# A nanobody against a Desulfovibrionaceae 4Fe-4S protein

The target is a 4Fe-4S protein from Desulfovibrionaceae, possibly a single domain of it: MGNESERTALRPVVHIDPARCLGCGQCLTSCPQRALTIRRGLAALADESWCDGLGRCLGHCSADALSLRTRPAAPFVPATGGRQ

The starting binder is a nanobody of 125 residues: QVQLVESGGGSVQAGGSLRLSCAASGSTDHILLFGWFRQAPGKEREGVAALLREGGSTYYADSVKGRFTVSLDNAKNTVYLQMNSLKPEDTALYYCAASEEVRRGLLRESRYSYWGQGTQVTVSA

Co-folded model of the target and the binder:
Amino acid sequence: MGNESERTALRPVVHIDPARCLGCGQCLTSCPQRALTIRRGLAALADESWCDGLGRCLGHCSADALSLRTRPAAPFVPATGGRQ
Amino acid sequence: QVQLVESGGGSVQAGGSLRLSCAASGSTDHILLFGWFRQAPGKEREGVAALLREGGSTYYADSVKGRFTVSLDNAKNTVYLQMNSLKPEDTALYYCAASEEVRRGLLRESRYSYWGQGTQVTVSA
């Protein structure tokens, strides 16, 4: 469920390359913020505001489908914060 | 559009210390990864240390762990490599590198898009 806020911040967020991703789900458990899910057979952000941009998932993708890049995104909301 | 300029190299006796600096200039707002590499004569260039700009996490080659420390001064856009307990095997041309993208394998030179010209470190027995 997405945040309808119009605010964005320029910050690092994980990118999942759909051409490389195998849909194995190894990255999901590696994220302490639980920002990743499987959507249509591929890894995807459940909500971009859940990604803290720290890249703990990167080493768990043997297909090298994950990267961090800086882009406009909703501000980060930690797992212990007011997620909706 | 990013320029990297290393400094601080020189000659030192074994057991000594040096601090390398890498000044980053240009369009630096999207840089997420800094790295230090070195190349000894007749050898391939190898990763030494890396620093993730967000969160400040650091990564080191086994050969330098406990002796080298990478750090960043965001206000000056300057990355440092503090090298302690230097050994003759540390003699090399040291390069600063940077990337706007972070993938696994932070000490692999293929992960870096911007490179400095290098600064020489010579450690005598």
């Amino acid at each position: 469920m997405g945040n309808e806020s119009e605010r964005t911040a320029l910050r690092p967020v994980v990118h999942i390359d759909p051409a490389r991703c195998l849909g194995c789900g190894q990255c999901l458990t590696s994220c302490p913020q639980r920002a990743l899910t499987i959507r249509r057979g591929l890894a995807a952000l459940a909500d971009e505001s859940w990604c803290d941009g720290l890249g703990r998932c990167l080493g768990h993708c043997s297909a090298d489908a994950l990267s961090l890049r800086t882009r406009p995104a909703a501000p980060f909301v930690p797992a212990t914060g007011g997620r909706q | 559009q990013v320029q990297l300029v290393e400094s601080g190299g020189g000659s030192v006796q074994a057991g000594g210390s040096l601090r390398l600096s890498c000044a980053a200039s240009g369009s630096t707002d999207h840089i997420l990864l800094f790295g230090w590499f070195r190349q000894a004569p007749g050898k391939e260039r190898e990763g030494v240390a890396a620093l993730l700009r967000e969160g400040g996490s650091t990564y080191y080659a086994d050969s330098v762990k406990g002796r080298f420390t990478v750090s960043l001064d965001n206000a000056k856009n300057t990355v440092y490599l503090q090298m302690n307990s230097l050994k003759p095997e540390d003699t090399a041309l040291y390069y600063c590198a940077a990337s706007e993208e972070v993938r696994r394998g932070l000490l692999r030179e293929s992960r870096y898009s911007y490179w400095g010209q290098g600064t020489q470190v010579t450690v005598s027995a």

We number sequentially along each chain, without an antibody numbering scheme. The site on the target combines strand residues L10, P12 and L66 through T70 with loop residues R20, G53, L54, R56, L58, G59 and C61 through D64. The binder's CDR1 lies over P12 and the end of the L66–T70 strand, CDR2 also reaches P12, and CDR3 follows that strand to the loop around D64.

Every structure here is a prediction, and every effect on binding is a computed judgment of the modelled interface, not a measurement. Each trial alters the working design, meaning the best so far, and is compared with it.

Trial 1. We begin in CDR3 with R111->Y, replacing an arginine that forms a salt bridge with target D64. The change is disfavored by the calculation. The complex has no reliable predicted pose, so we cannot describe the tyrosine's contacts, but losing a positive partner for D64 is a plausible cause. R111 stays.

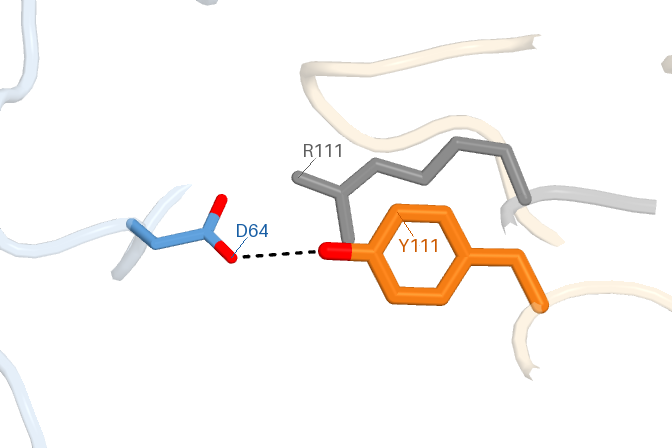
R111->Y near target D64, with the old side chain gray, the new one orange and target residues blue, as in all the close-ups. Only one of the repeated predictions is pictured each time, with dashes for its possible hydrogen bonds; some don't hold up in repeat predictions, and the text doesn't count them.

Trial 2. In CDR2, E54 rests against target P12, and the change is E54->G. Predicted affinity is essentially unchanged. Glycine makes no lasting contact, which suggests that the glutamate's packing contributes little. We keep E54.

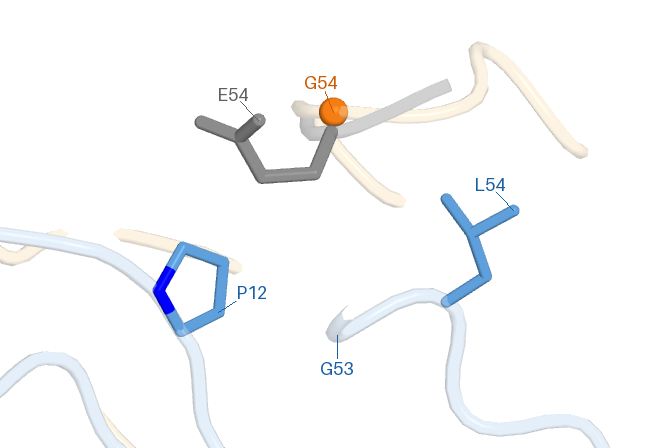
E54->G with target P12, G53 and L54.

Trial 3. At the same position, E54->W puts a large aromatic in place of the glutamate lying on target P12. The calculation has no clear preference. Tryptophan also packs there, but although aromatic rings often pair well with proline, it earns no place in the working design.

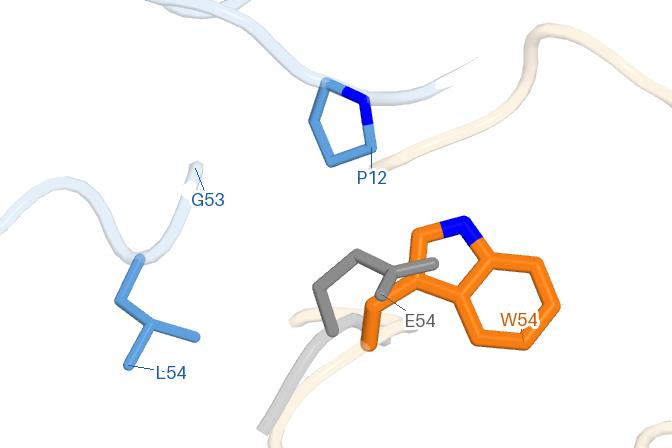
E54->W beside target P12, G53 and L54.

Trial 4. Next door, G55->R adds a long side chain where the binder only grazes target L54. It performs about equally in silico. Arginine lies against L54 and hydrogen-bonds to its backbone, so new contacts alone do not ensure a gain. G55 remains.

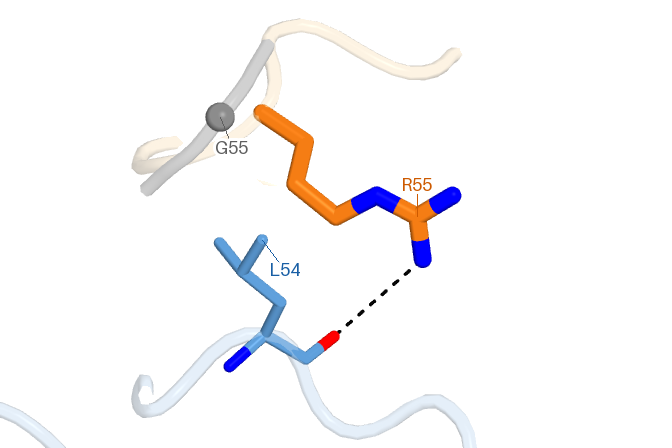
G55->R next to target L54.

Trial 5. L106->Q changes a CDR3 leucine that has no steady contact with the target. Predicted affinity increases, and Q106 enters the working design. Glutamine only brushes target L58, too little to explain the result. Perhaps a polar residue suits this part of the loop better.

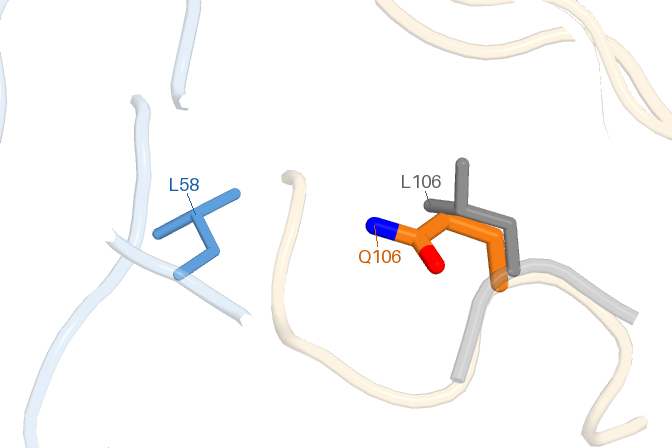
L106->Q near target L58.

Trial 6. In CDR1, L32 nestles against target P12, L68 and R69, and we try L32->Q. This is predicted to weaken binding greatly. Glutamine still touches P12 and hydrogen-bonds to T70, but loses L68 and R69. Binder R104 meanwhile gains contacts with target L58 and S62. The likely lesson is that a polar amide cannot replace leucine on this largely nonpolar patch, so L32 stays.

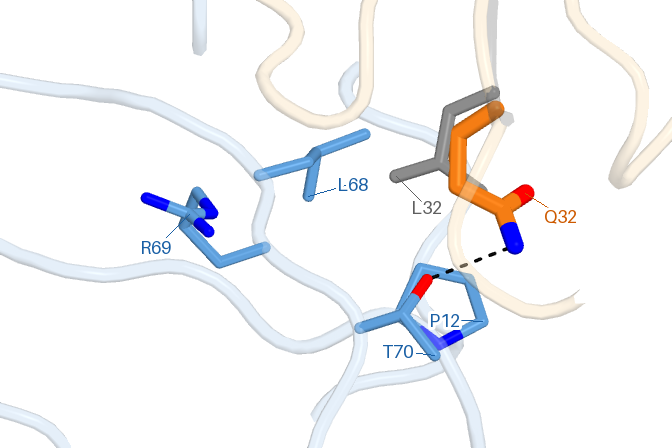
L32->Q among target P12, L68, R69 and T70.

Trial 7. Here L52->R in CDR2 comes with R103->Y in CDR3. L52 skims target L54. R103 forms a salt bridge with target D64, hydrogen-bonds to its backbone and packs on S67, while sitting near the like charge of R20. The pair underperforms in silico and is dropped. R52 bonds to the backbone of target G53 and L54, while Y103 lies on L66 and S67. Binder R104 picks up target S62 and a salt bridge to D64, and binder E101 stops packing on S67. Losing R103's hold on D64 may be the cost, but we cannot separate the changes.

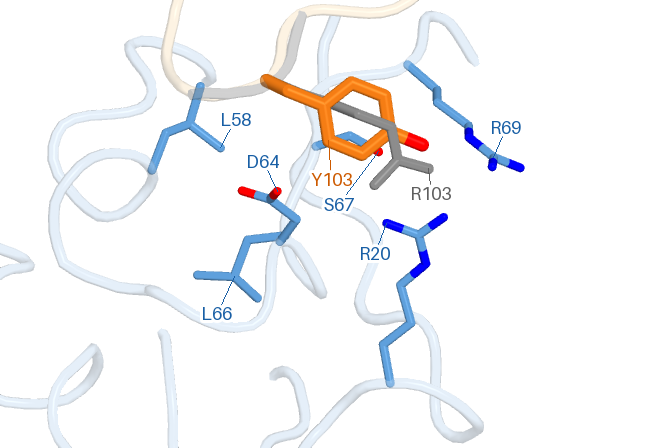
R103->Y with target R20, L58, D64, L66, S67 and R69.

Trial 8. S57->R replaces a CDR2 serine that makes no regular target contact. The calculation favors it, and we carry R57 forward. Its only notable neighbor on the target is R56, a like charge that should repel it, so the contacts do not account for the gain.

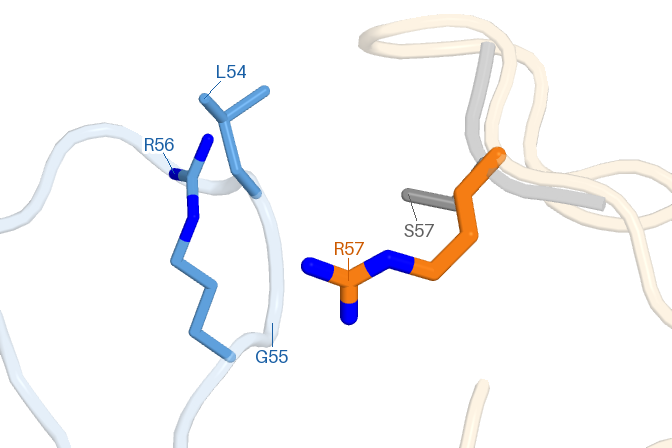
S57->R near target L54, G55 and R56.

Trial 9. Now we combine I31->T in CDR1 with R104->K in CDR3. I31 has no stable target contact, while R104 packs on target C61 and hydrogen-bonds to its backbone. Together they are predicted to strengthen binding, and both join the working design. T31 also stays clear of the target. K104 keeps the backbone bond and packs on G59 and D64. Lysine may fit this loop well, but this trial cannot credit either change alone.

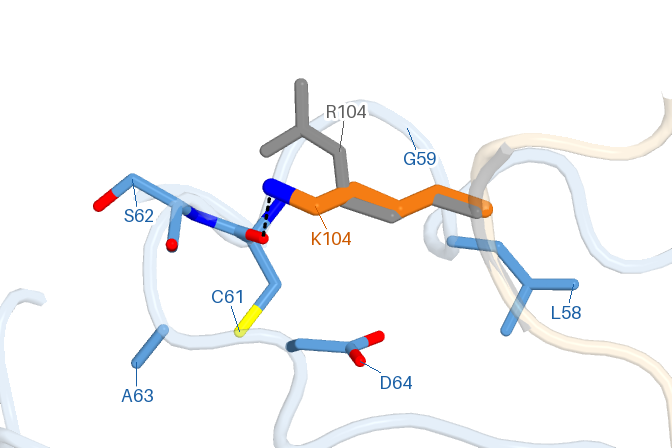
R104->K beside target L58, G59 and C61 through D64.

Trial 10. D29->E lengthens a CDR1 acid that lightly touches target T70. Predicted affinity holds steady. Glutamate reaches L10 as well, but both contacts are faint, as we might expect at the rim of the site. We retain D29.

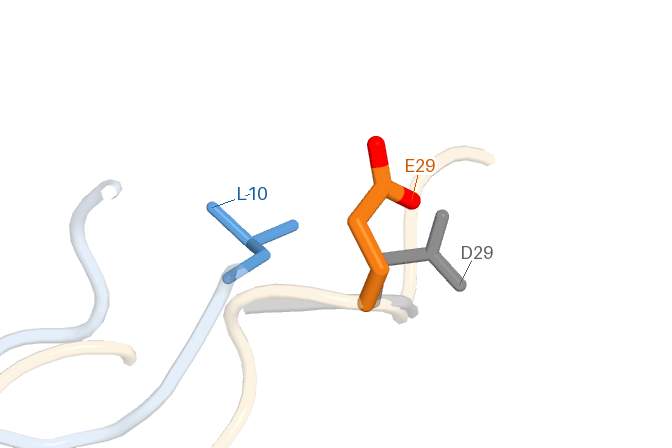
D29->E near target L10.

Trial 11. We return to the glutamate resting on target P12 with E54->H. The result is a tie in silico, and E54 stays. Histidine packs on P12 too. With glycine and tryptophan also neutral, this position appears indifferent to size and charge.

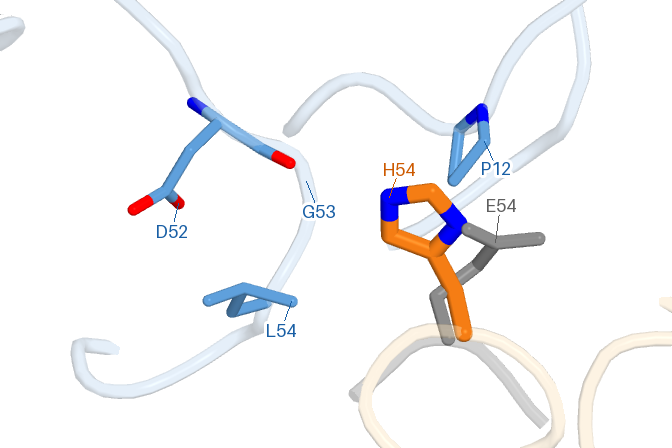
E54->H with target P12, D52, G53 and L54.

Trial 12. S110->D puts a negative charge at a CDR3 position with no persistent target contact. It is neither favored nor disfavored by the calculation, and is not kept. Aspartate likewise stays off the target, and a hydrogen bond appearing between binder E101 and target S67 brings no evident benefit.

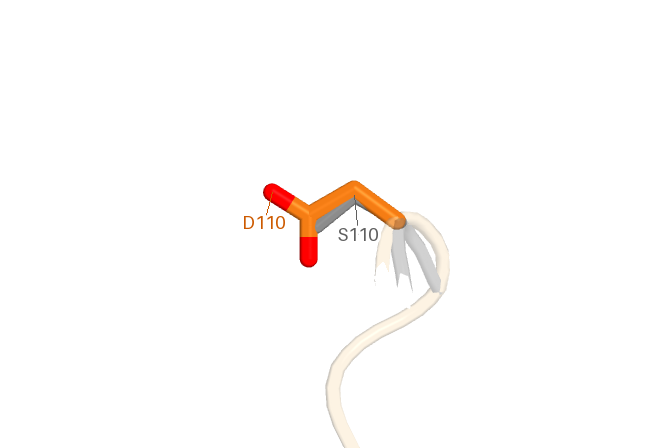
S110->D, with no target residue close enough to draw.

Trial 13. F34->Y adds a hydroxyl to a CDR1 ring that does not engage the target. Predicted binding is about the same, so F34 remains. Tyrosine makes no steady contact either. Binder R103 is no longer close to target R69, but easing that like-charge pairing seems to matter little.

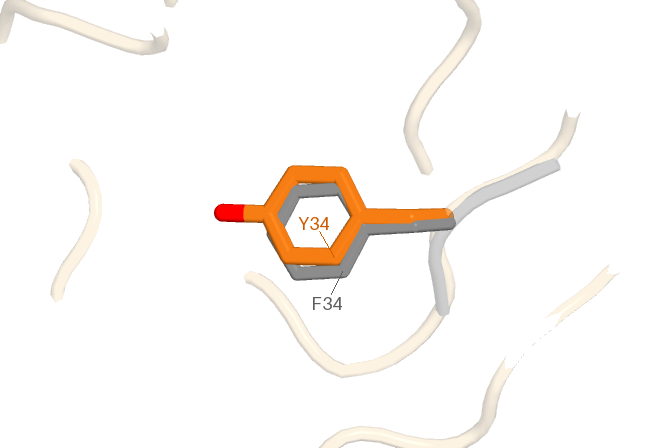
F34->Y, with no target residue within drawing range.

Trial 14. This trial pairs D29->S with K104->R. D29 grazes target T70, while K104 packs on target G59 and D64 and bonds to the C61 backbone. The pair performs on a par with the working design in silico and is set aside. Serine still grazes T70, and arginine packs on C61 and keeps the backbone bond. Either basic residue seems to serve at 104, which hints that T31 mattered in trial 9, though it is never tested alone.

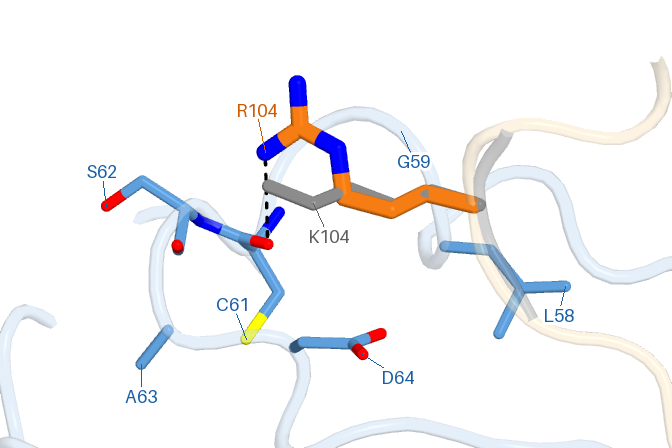
K104->R beside target L58, G59 and C61 through D64.

Trial 15. In CDR2, we make L52->F and R57->G together. L52 just reaches target L54, and R57 sits near target R56. Predicted affinity decreases, and neither is kept. Phenylalanine packs on target L54 and L68, glycine makes no lasting contact, and binder E101 gains a hydrogen bond to target S67. Removing the arginine favored in trial 8 could explain the loss, though the bulkier ring may share the blame.

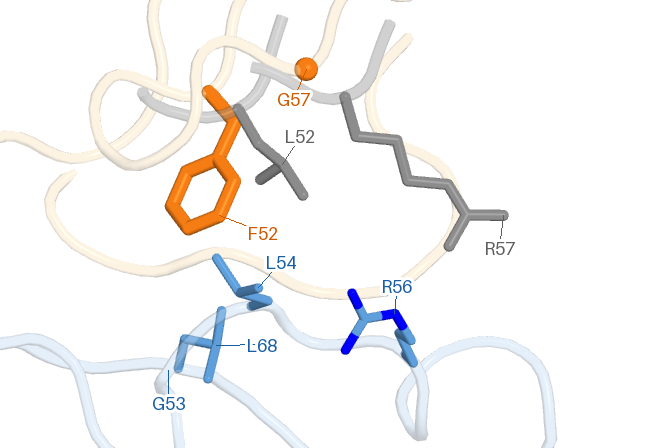
L52->F and R57->G with target G53, L54, R56 and L68.

Trial 16. H30->I replaces a CDR1 histidine lying on target L10 and T70. The calculation finds little difference, and we keep H30. Isoleucine holds only T70, while binder R57 now packs on target R56 and binder R103 is no longer near target R69. The contact with L10 appears dispensable.

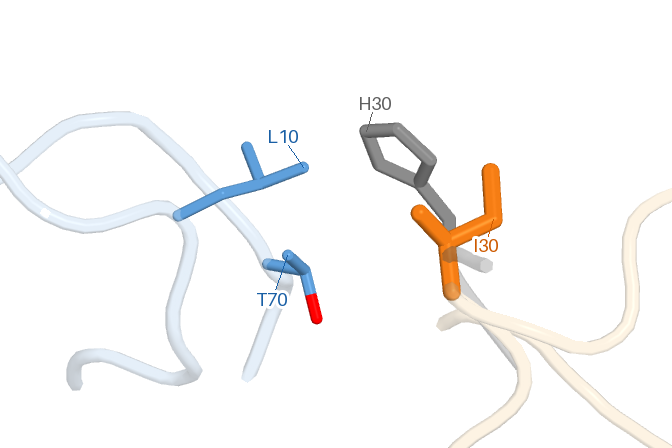
H30->I beside target L10 and T70.

Trial 17. R103->K and R111->L alter the CDR3 arginines that form salt bridges with target D64. R103 also bonds to the D64 backbone, packs on S67 and lies near R20 and R69. The pair is strongly disfavored by the calculation and is discarded. K103 preserves the salt bridge and backbone bond, but L111 loses touch with the target. Binder R108 now pairs with D64, and binder R57 and E101 gain hydrogen bonds to the target, without rescuing the design. Given trial 1, losing R111 is the likelier cause, although lysine may contribute.

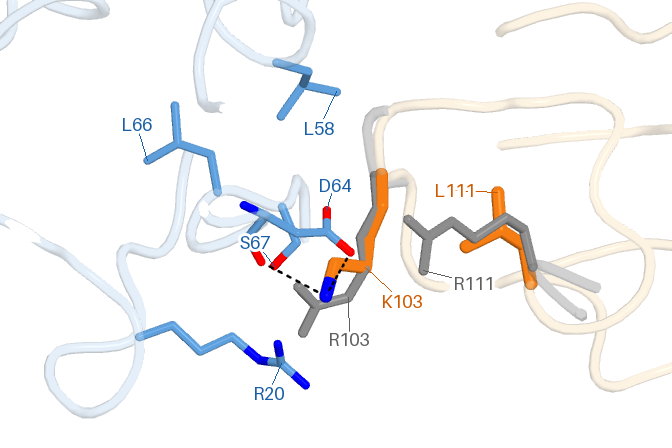
R103->K and R111->L with target R20, L58, D64, L66 and S67.

Trial 18. D29->S now comes alone, removing the acid that brushes target T70. Predicted affinity barely moves, and D29 stays. Serine has no steady contact here, which supports reading this position as peripheral, and makes it less likely that the changes in trial 14 cancelled each other.

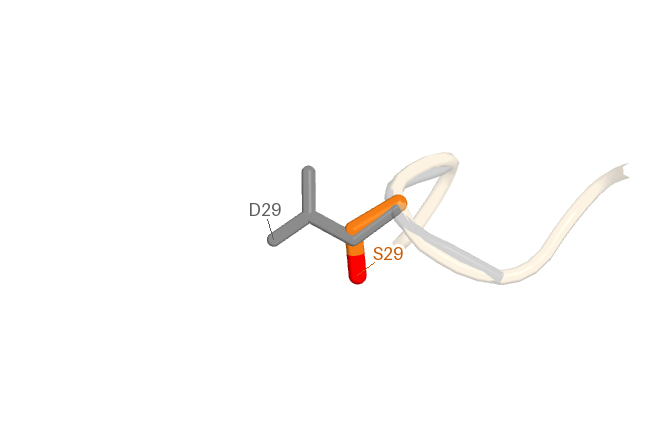
D29->S, with no target residue near enough to show.

Trial 19. G55->Q replaces the CDR2 glycine that skims target L54. It underperforms in silico, so glycine stays. Glutamine packs on target L54 and bonds to the G53 backbone, and binder E101 gains a hydrogen bond to target S67, but binder E54 leaves P12. The loop may shift unfavorably. Since arginine is tolerated here and position 54 is permissive, neither bulk nor the lost contact is a convincing explanation.

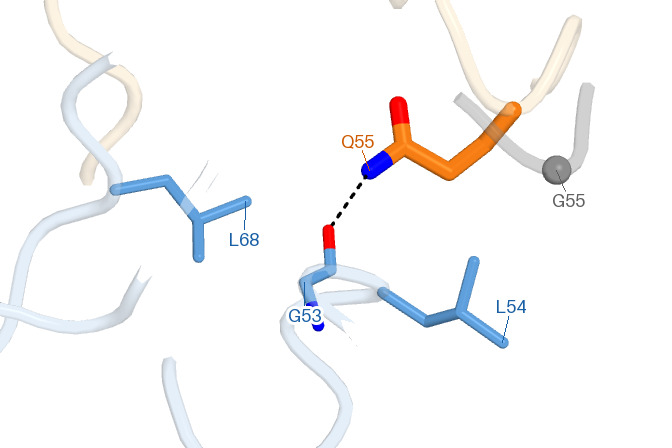
G55->Q with target G53, L54 and L68.

The best design overall comes from trial 9 and carries I31->T, S57->R, R104->K and L106->Q. Its interface is confidently predicted, and it far outperforms the starting nanobody in silico.

Its sequence is: QVQLVESGGGSVQAGGSLRLSCAASGSTDHTLLFGWFRQAPGKEREGVAALLREGGRTYYADSVKGRFTVSLDNAKNTVYLQMNSLKPEDTALYYCAASEEVRKGQLRESRYSYWGQGTQVTVSA

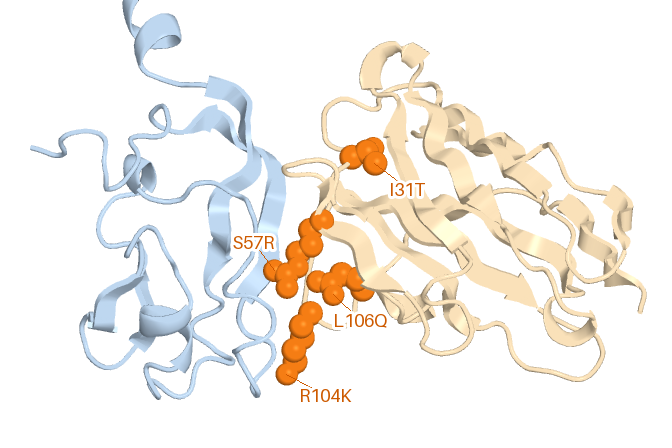
The whole final complex, with the target pale blue, the binder pale orange and side chains that differ from the start as orange spheres.

So what does this target want from a binder? The predictions favor a nonpolar leucine at 32, covering target P12, L68 and R69, and arginines at 103 and 111 facing target D64. At 104, either lysine or arginine can reach the target's C61 backbone. Binder V102 packs on target L58 and L68 and pairs backbone to backbone with L68, while binder E101 forms a salt bridge with target R69. Both look central, though neither is varied.

Around that core, the predictions favor Q106, R57 and possibly T31, for reasons the contacts leave open. Binder positions 29, 30, 34, 54 and 110 tolerate the substitutions tried, while larger residues at 52 appear only in disfavored pairs. The predictions argue against glutamine at 32 or 55, and against giving up the arginines at target D64, even when new contacts form elsewhere.